Side-chain edits in a minibinder against a cyanobacterial nucleotidyltransferase domain protein

The target is a polymerase beta nucleotidyltransferase domain-containing protein from Cyanobacteriota.

Target sequence: MIKTPTLEELKVLSAKLPKKIPYLKMLVLFGSRARGDTHANSDWDFAALYDQKIREEFCKNSGFGWFEVPGIIEEVFSINSDNIDVVDLNRSSPLIAHFVARDGKLIYEKEPGEFDKFKQQALMSDMEIQDLEHNLRQNINKFLKEWGLV

Starting minibinder sequence: SALAKGIDQASDFGVNIFDLVLLKSPDDKDSKIESLLRAYEDAVQKAQNGEPEQGLKDMLDVVKQAEEVVGDDEDKKKLLIILEAVIEMVQN

Modelled complex:
Amino acid sequence: MIKTPTLEELKVLSAKLPKKIPYLKMLVLFGSRARGDTHANSDWDFAALYDQKIREEFCKNSGFGWFEVPGIIEEVFSINSDNIDVVDLNRSSPLIAHFVARDGKLIYEKEPGEFDKFKQQALMSDMEIQDLEHNLRQNINKFLKEWGLV
Amino acid sequence: SALAKGIDQASDFGVNIFDLVLLKSPDDKDSKIESLLRAYEDAVQKAQNGEPEQGLKDMLDVVKQAEEVVGDDEDKKKLLIILEAVIEMVQN
Repeated sequence: MIKTPTLEELKVLSAKLPKKIPYLKMLVLFGSRARGDTHANSDWDFAALYDQKIREEFCKNSGFGWFEVPGIIEEVFSINSDNIDVVDLNRSSPLIAHFVARDGKLIYEKEPGEFDKFKQQALMSDMEIQDLEHNLRQNINKFLKEWGLV
Repeated sequence: SALAKGIDQASDFGVNIFDLVLLKSPDDKDSKIESLLRAYEDAVQKAQNGEPEQGLKDMLDVVKQAEEVVGDDEDKKKLLIILEAVIEMVQN
């Protein structure tokens, strides 16, 4: 039987994260494992929000910068890093931020209310999603015309 | 320069393509596509900061990986093939 940590086990284990990732503000599980439609080989989709000032200081003073986060998640949660994706919420597209807000399950937050605040800012209505699609299509068509491809 | 302008245009266009790919049919591969978008932007930054040839090569490799991730989704694949063609035009 494959021992996959439960959401509650992830929350308990997350207490180890501040020491290893001092710039971590929030960690959220999303995707199929958060929605509950997983299979044994489903990826682990995490989204992380970082304090950029602390991140810069930590990376300047350490040789273990931003490349180490998936490895630390593998170590702390005892899951296979080959199946771990960690989305950087400081740089993510609005659509991914929306999916994290919609489907996400909170694992860790440095201060109470970080995830609630994130969700308020990231959730999009159906109308906002339609407007985003319209704007993307307009931008793409404009580019194609300018380049003589349509 | 013309190369620098082409890289900038491919950057903006590429982000729009990736965002549209994410939008059209949300599925279990969205986090992989988001990670590839971030890699695409990292490759753009490399191309803009003194390594235009290697940066463009990396951009193209990322787009080809995204084509594999979307698999048999023909609509998403067509968008990525267009982006691939744009990057190749910038290379030439």

Nothing here is measured in a laboratory: the structures are predicted, and each effect is judged by computation from them.

1. The first candidate combines Q to N at position 9 with K to R at position 24, and the predicted result is a loss of binding relative to the starting design. Both positions lie in helix 1. Binder Q9 rests against target W147, while N9 touches F143 as well. Binder R24 gains a salt bridge to target E133 but, like the lysine it replaces, sits near the positive charge of target R137. These added contacts do not explain the loss, and neither edit can be blamed alone. The starting sequence remains the working design.

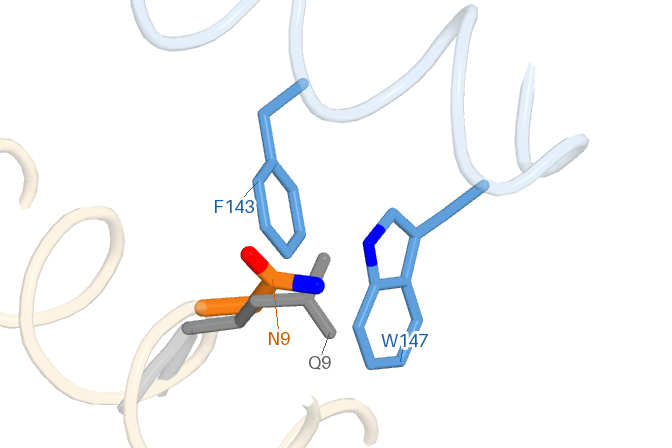
Q to N at position 9 beside target F143 and W147, with the old side chain in gray, the new one in orange and target residues in blue. These views use one predicted model apiece and draw its polar contacts as dashes; a bond that most other predictions lack is treated as absent in the text.

2. With S to A at position 31, predicted binding is improved. In helix 2, binder S31 hydrogen bonds to target D45 and D85. Alanine gives up those bonds and simply fits against both aspartates. A hydroxyl pays a price for leaving water, so one reading is that these bonds do not repay it and a small, helix-favoring residue serves better. The edit enters the working design.

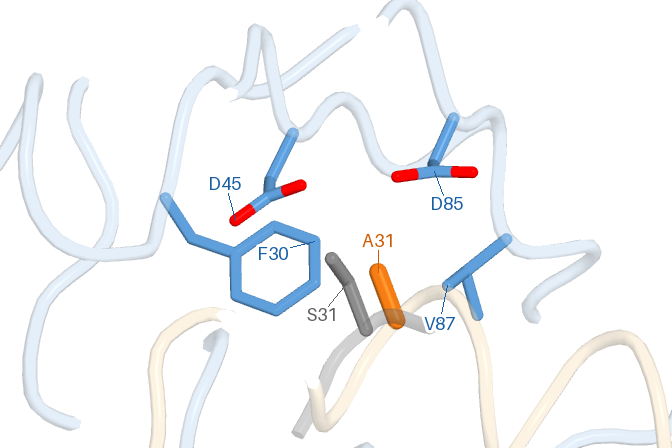
S to A at position 31, with target F30, D45, D85 and V87.

3. In the model, Q to M at position 9 together with L to W at position 22 appears to leave the binder far worse at binding the target. In the working design, these helix 1 residues meet target W147 and I96, respectively. The candidate cannot be placed reliably on the target, so its new contacts are unknown. Tryptophan may be too bulky for the space beside target I96, but its effect cannot be separated from that of methionine. Both edits are dropped.

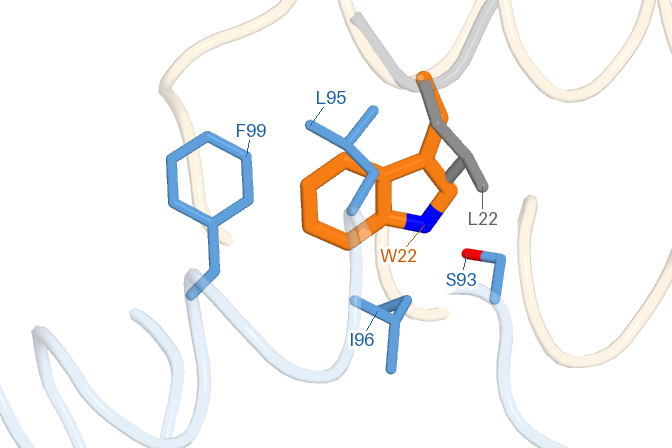
L to W at position 22, with target S93, L95, I96 and F99.

4. The next edit is F to H at position 13, and computed binding worsens. From helix 1, binder F13 spans a hydrophobic patch formed by target I140, F143 and L144, whereas histidine keeps only F143. Elsewhere, binder Q9 gains a hydrogen bond to target W147 and binder I82 reaches target L144, without making up the difference. The more polar ring probably covers this greasy surface poorly, and F13 stays.

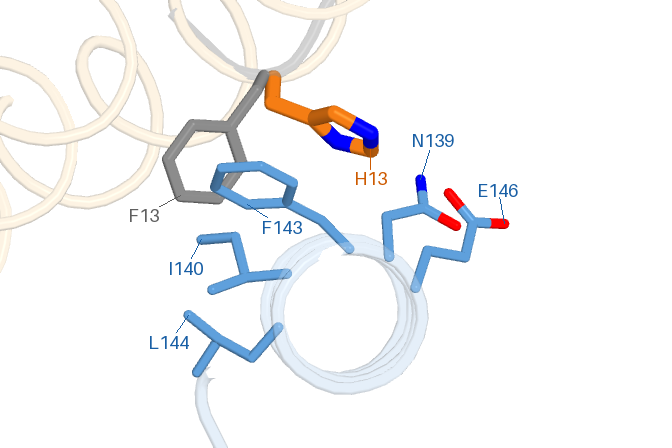
F to H at position 13, with target residues including I140, F143 and L144.

5. The candidate with D to K at position 19 is predicted to bind about as well as the working design. Either side chain lies against target L136 from helix 1. Binder D30 picks up a contact with target F99, while binder V90 loses its contact with target W147. Since reversing the charge matters so little, the sign of the charge seems unimportant beside this leucine. The edit is not kept.

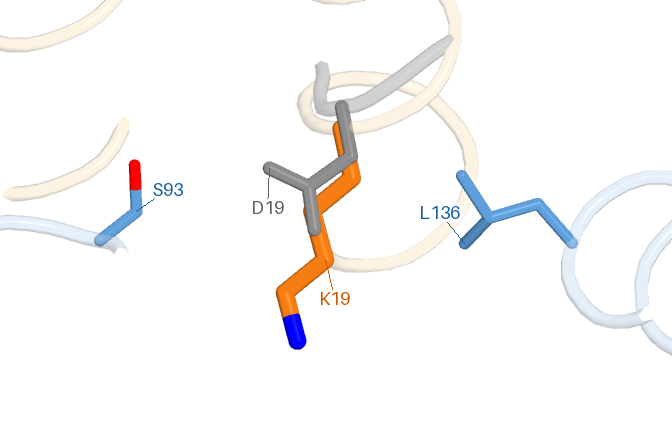
D to K at position 19, with target S93 and L136.

6. Against the target, Q to S at position 9 is computed to perform on par with the working design. Glutamine touches target W147, and serine touches both W147 and F143. A small residue can apparently sit against this aromatic pair, although the extra contact brings no evident benefit. Binder Q9 is retained.

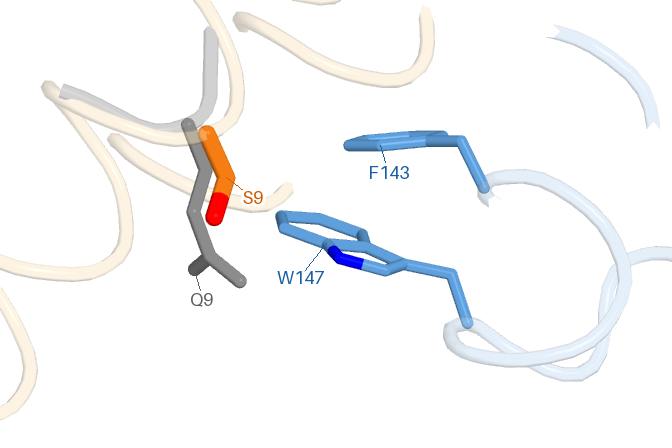
Q to S at position 9, with target F143 and W147.

7. For S to K at position 35, the prediction is a gain in binding over the working design. Serine at this helix 2 position makes no lasting contact with the target. Lysine extends to target D85, lying against it and forming a salt bridge. A long, flexible side chain seems to close a gap here, though this comparison does not separate reach from charge. The edit is carried forward alongside A31.

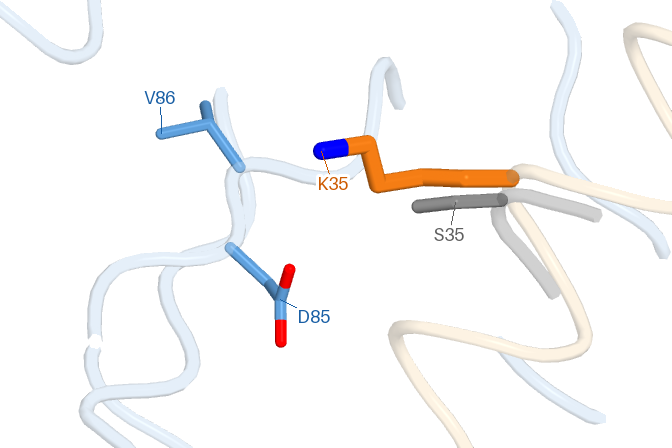
S to K at position 35, with target D85 and V86.

8. With L to I at position 37, modelled binding is essentially unchanged. Binder L37, in helix 2, only grazes target S93, and isoleucine has no consistent partner on the target. The position appears peripheral to the interface, and leucine stays.

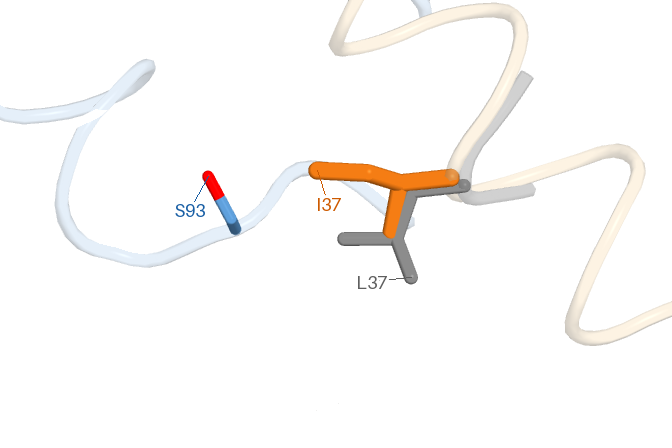
L to I at position 37, with target S93.

9. In the model, R to Q at position 38 with M to I at position 89 leaves the binder no better or worse at binding. In helix 2, binder R38 hydrogen bonds with target R91 and lies against it and S92, at the cost of bringing two positive charges together. Glutamine relieves that pairing, keeps the packing and a backbone hydrogen bond with R91, and bonds to the backbone of target D88 in place of that of R91. In helix 4, binder I89 meets target W147 as methionine does. Binder E41 gains a salt bridge to target R91, while binder K35 loses its bridge to target D85. These exchanges may cancel, and neither edit is kept.

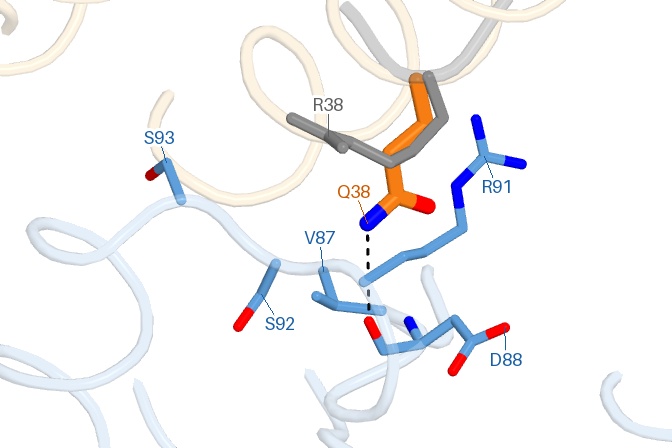
R to Q at position 38, with target residues including D88, R91 and S92.

10. Here the edits are L to V at position 20 and D to E at position 28, and predicted binding worsens. Binder L20 in helix 1 lies across target R137 and I140; the shorter valine keeps I140 but exchanges R137 for L136. In the following loop, binder D28 forms a salt bridge with target R35, whereas glutamate only brushes target S32, S42, D43 and D45. The altered packing, the lost bridge or both could be responsible. The working design is unchanged.

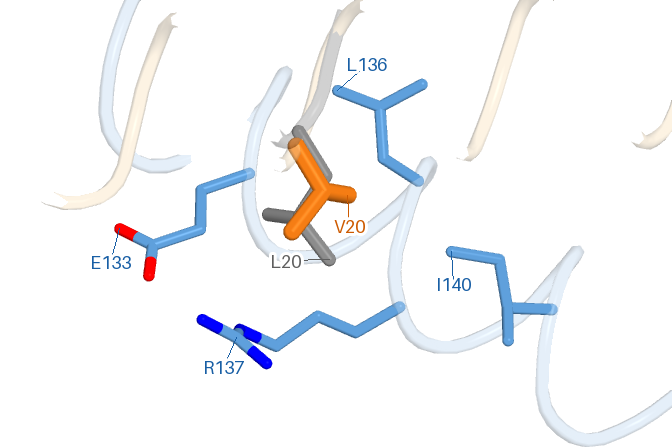
L to V at position 20, with target E133, L136, R137 and I140.

11. The candidate with K to Y at position 35 is expected to bind the target worse. Lysine's packing and salt bridge with target D85 both disappear, and tyrosine finds no stable contact in return. The rigid ring seems no more able to engage D85 than the original serine, which suggests that size alone is insufficient. Binder K35 is retained.

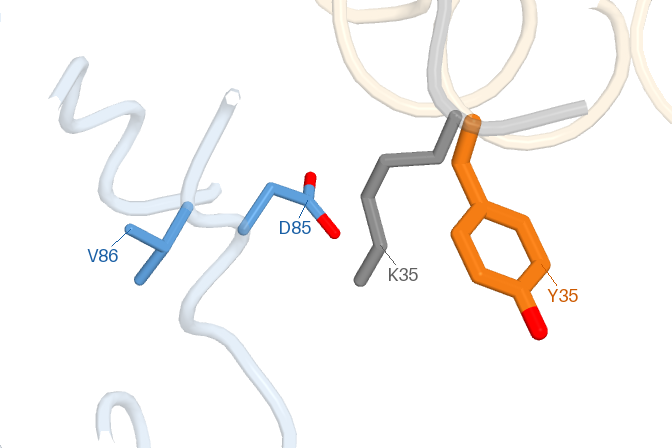
K to Y at position 35, with target D85 and V86.

12. Against the target, D to L at position 19 combined with D to R at position 30 is predicted to perform better than the working design. Binder D19 touches target L95 and L136 in that design, and leucine keeps L136, giving it a nonpolar partner. In helix 2, binder R30 rests on target F99 as aspartate does, although it lies near the like charge of target R102. Binder L22 gains contacts with target L95 and F99, and binder K24 forms a salt bridge with target E133. Meanwhile, binder R38 loses its hydrogen bond to the backbone of target R91, and binder V90 leaves target W147. Better hydrophobic seating of helix 1 is a plausible cause, but neither edit is tested alone. Both enter the working design.

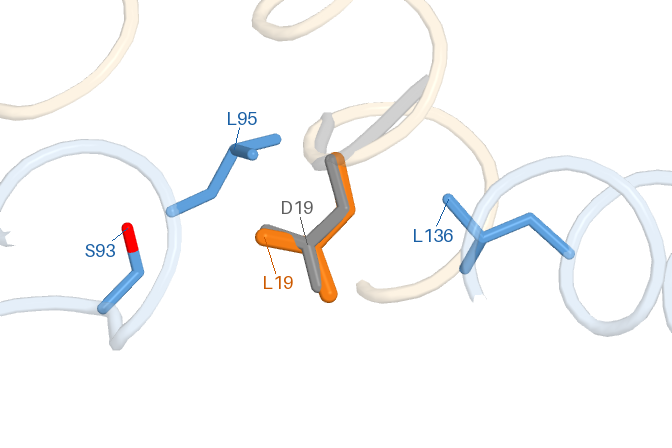
D to L at position 19, with target S93, L95 and L136.

13. For K to M at position 35 with R to Q at position 38, the computed result is parity with the working design. Methionine cannot form lysine's salt bridge but still lies against target D85. Binder Q38 again bonds to the backbone of target D88 and stays against target R91 without the charge repulsion. Binder L19 gains target L95, and binder D27 loses target G31. Reaching D85 may matter more than pairing with its charge, unless glutamine is masking a loss. Neither edit is adopted.

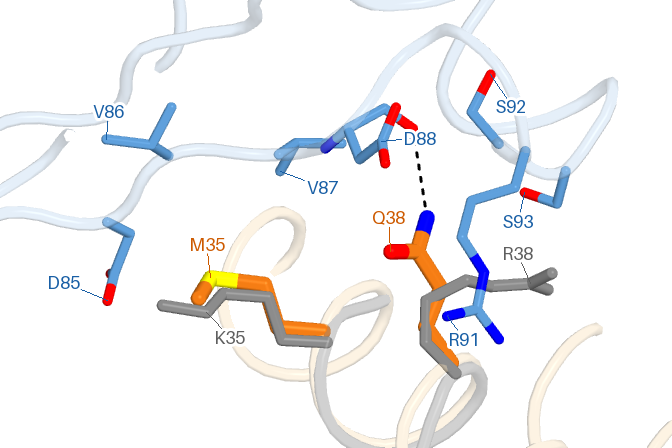
R to Q at position 38 and K to M at position 35, with target residues including D85, D88 and R91.

14. With F to L at position 13 and R to Q at position 38, predicted binding is about the same. Leucine gives up target L144 but, unlike histidine, holds both I140 and F143. Binder Q38 repeats its contacts with target D88 and R91. Along helix 1, binder Q9 reaches target F143, binder N16 hydrogen bonds to target N139, and binder L19 touches target L95. An aliphatic residue appears adequate at position 13 in this setting, but the edits are not carried forward.

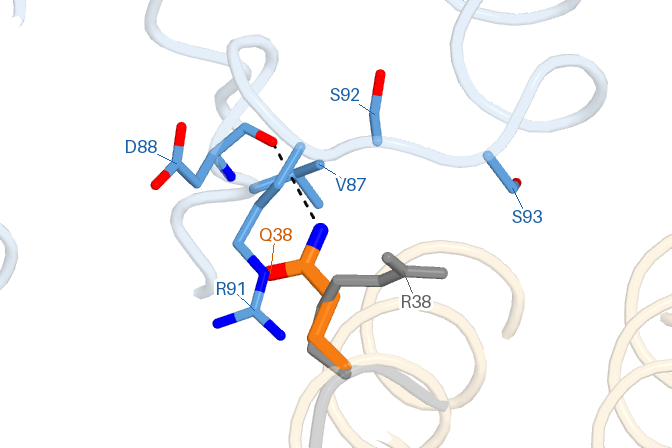
R to Q at position 38, with target V87, D88, R91, S92 and S93.

15. In the model, F to L at position 13 with M to A at position 89 appears to make binding neither stronger nor weaker. Binder L13 again keeps target I140 and F143 while losing L144, and binder A89 still touches target W147 despite its small size. Binder Q9 adds target F143, and binder N16 settles against target N139 with a hydrogen bond. This supports the inference that position 13 needs hydrophobicity more than aromaticity, and suggests that methionine's length is dispensable at position 89. Neither edit is kept.

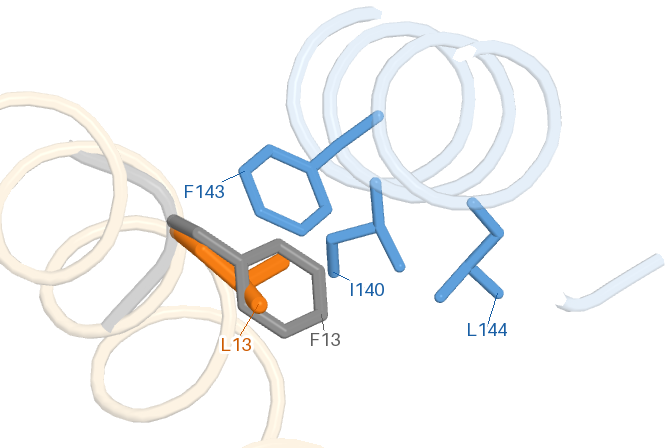
F to L at position 13, with target I140, F143 and L144.

The best design overall is candidate 12, which carries D to L at position 19, D to R at position 30, S to A at position 31 and S to K at position 35. Its predicted binding is far better than that of the starting design, and its interface is modelled with confidence.

Final sequence: SALAKGIDQASDFGVNIFLLVLLKSPDDKRAKIEKLLRAYEDAVQKAQNGEPEQGLKDMLDVVKQAEEVVGDDEDKKKLLIILEAVIEMVQN

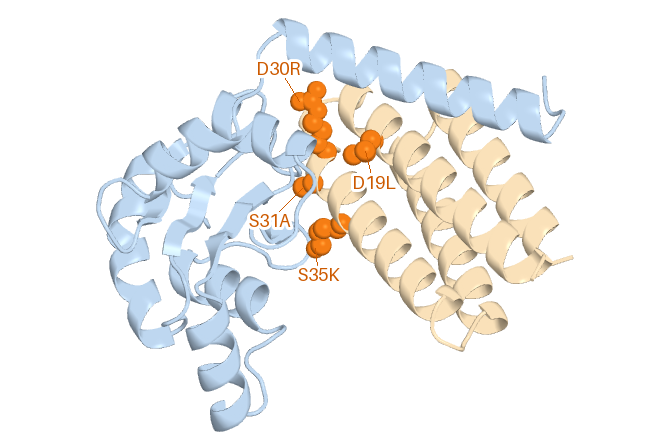
The whole final complex, with the target in pale blue, the binder in pale orange and the side chains that differ from the start as orange spheres.

The predictions favor a binder that presents a largely nonpolar face of helix 1 to the target's hydrophobic surface. Position 13 suits phenylalanine or leucine against target I140 and F143. Leucines at positions 19, 20, 22 and 23 cover target L136, I140, L95, I96 and F99, with the benefit of binder L19 seen only together with R30. Binder Q9, V86 and M89 surround target W147, and positions 9 and 89 tolerate some smaller residues.

At the target's acidic patch, the predictions favor alanine over serine at binder position 31, and a long, flexible residue at position 35 that reaches target D85, either lysine or possibly methionine. Salt bridges complete the final interface, linking binder K24 to target E133, binder D27 to target R35, binder K32 to target D43 and D85, and binder D42 to target R91, although their individual contributions are untested. The predictions argue against histidine at position 13 and against serine or tyrosine at position 35. They also disfavor three pairs of binder residues whose members cannot be judged separately: N9 with R24, V20 with E28 and, most strongly, M9 with W22.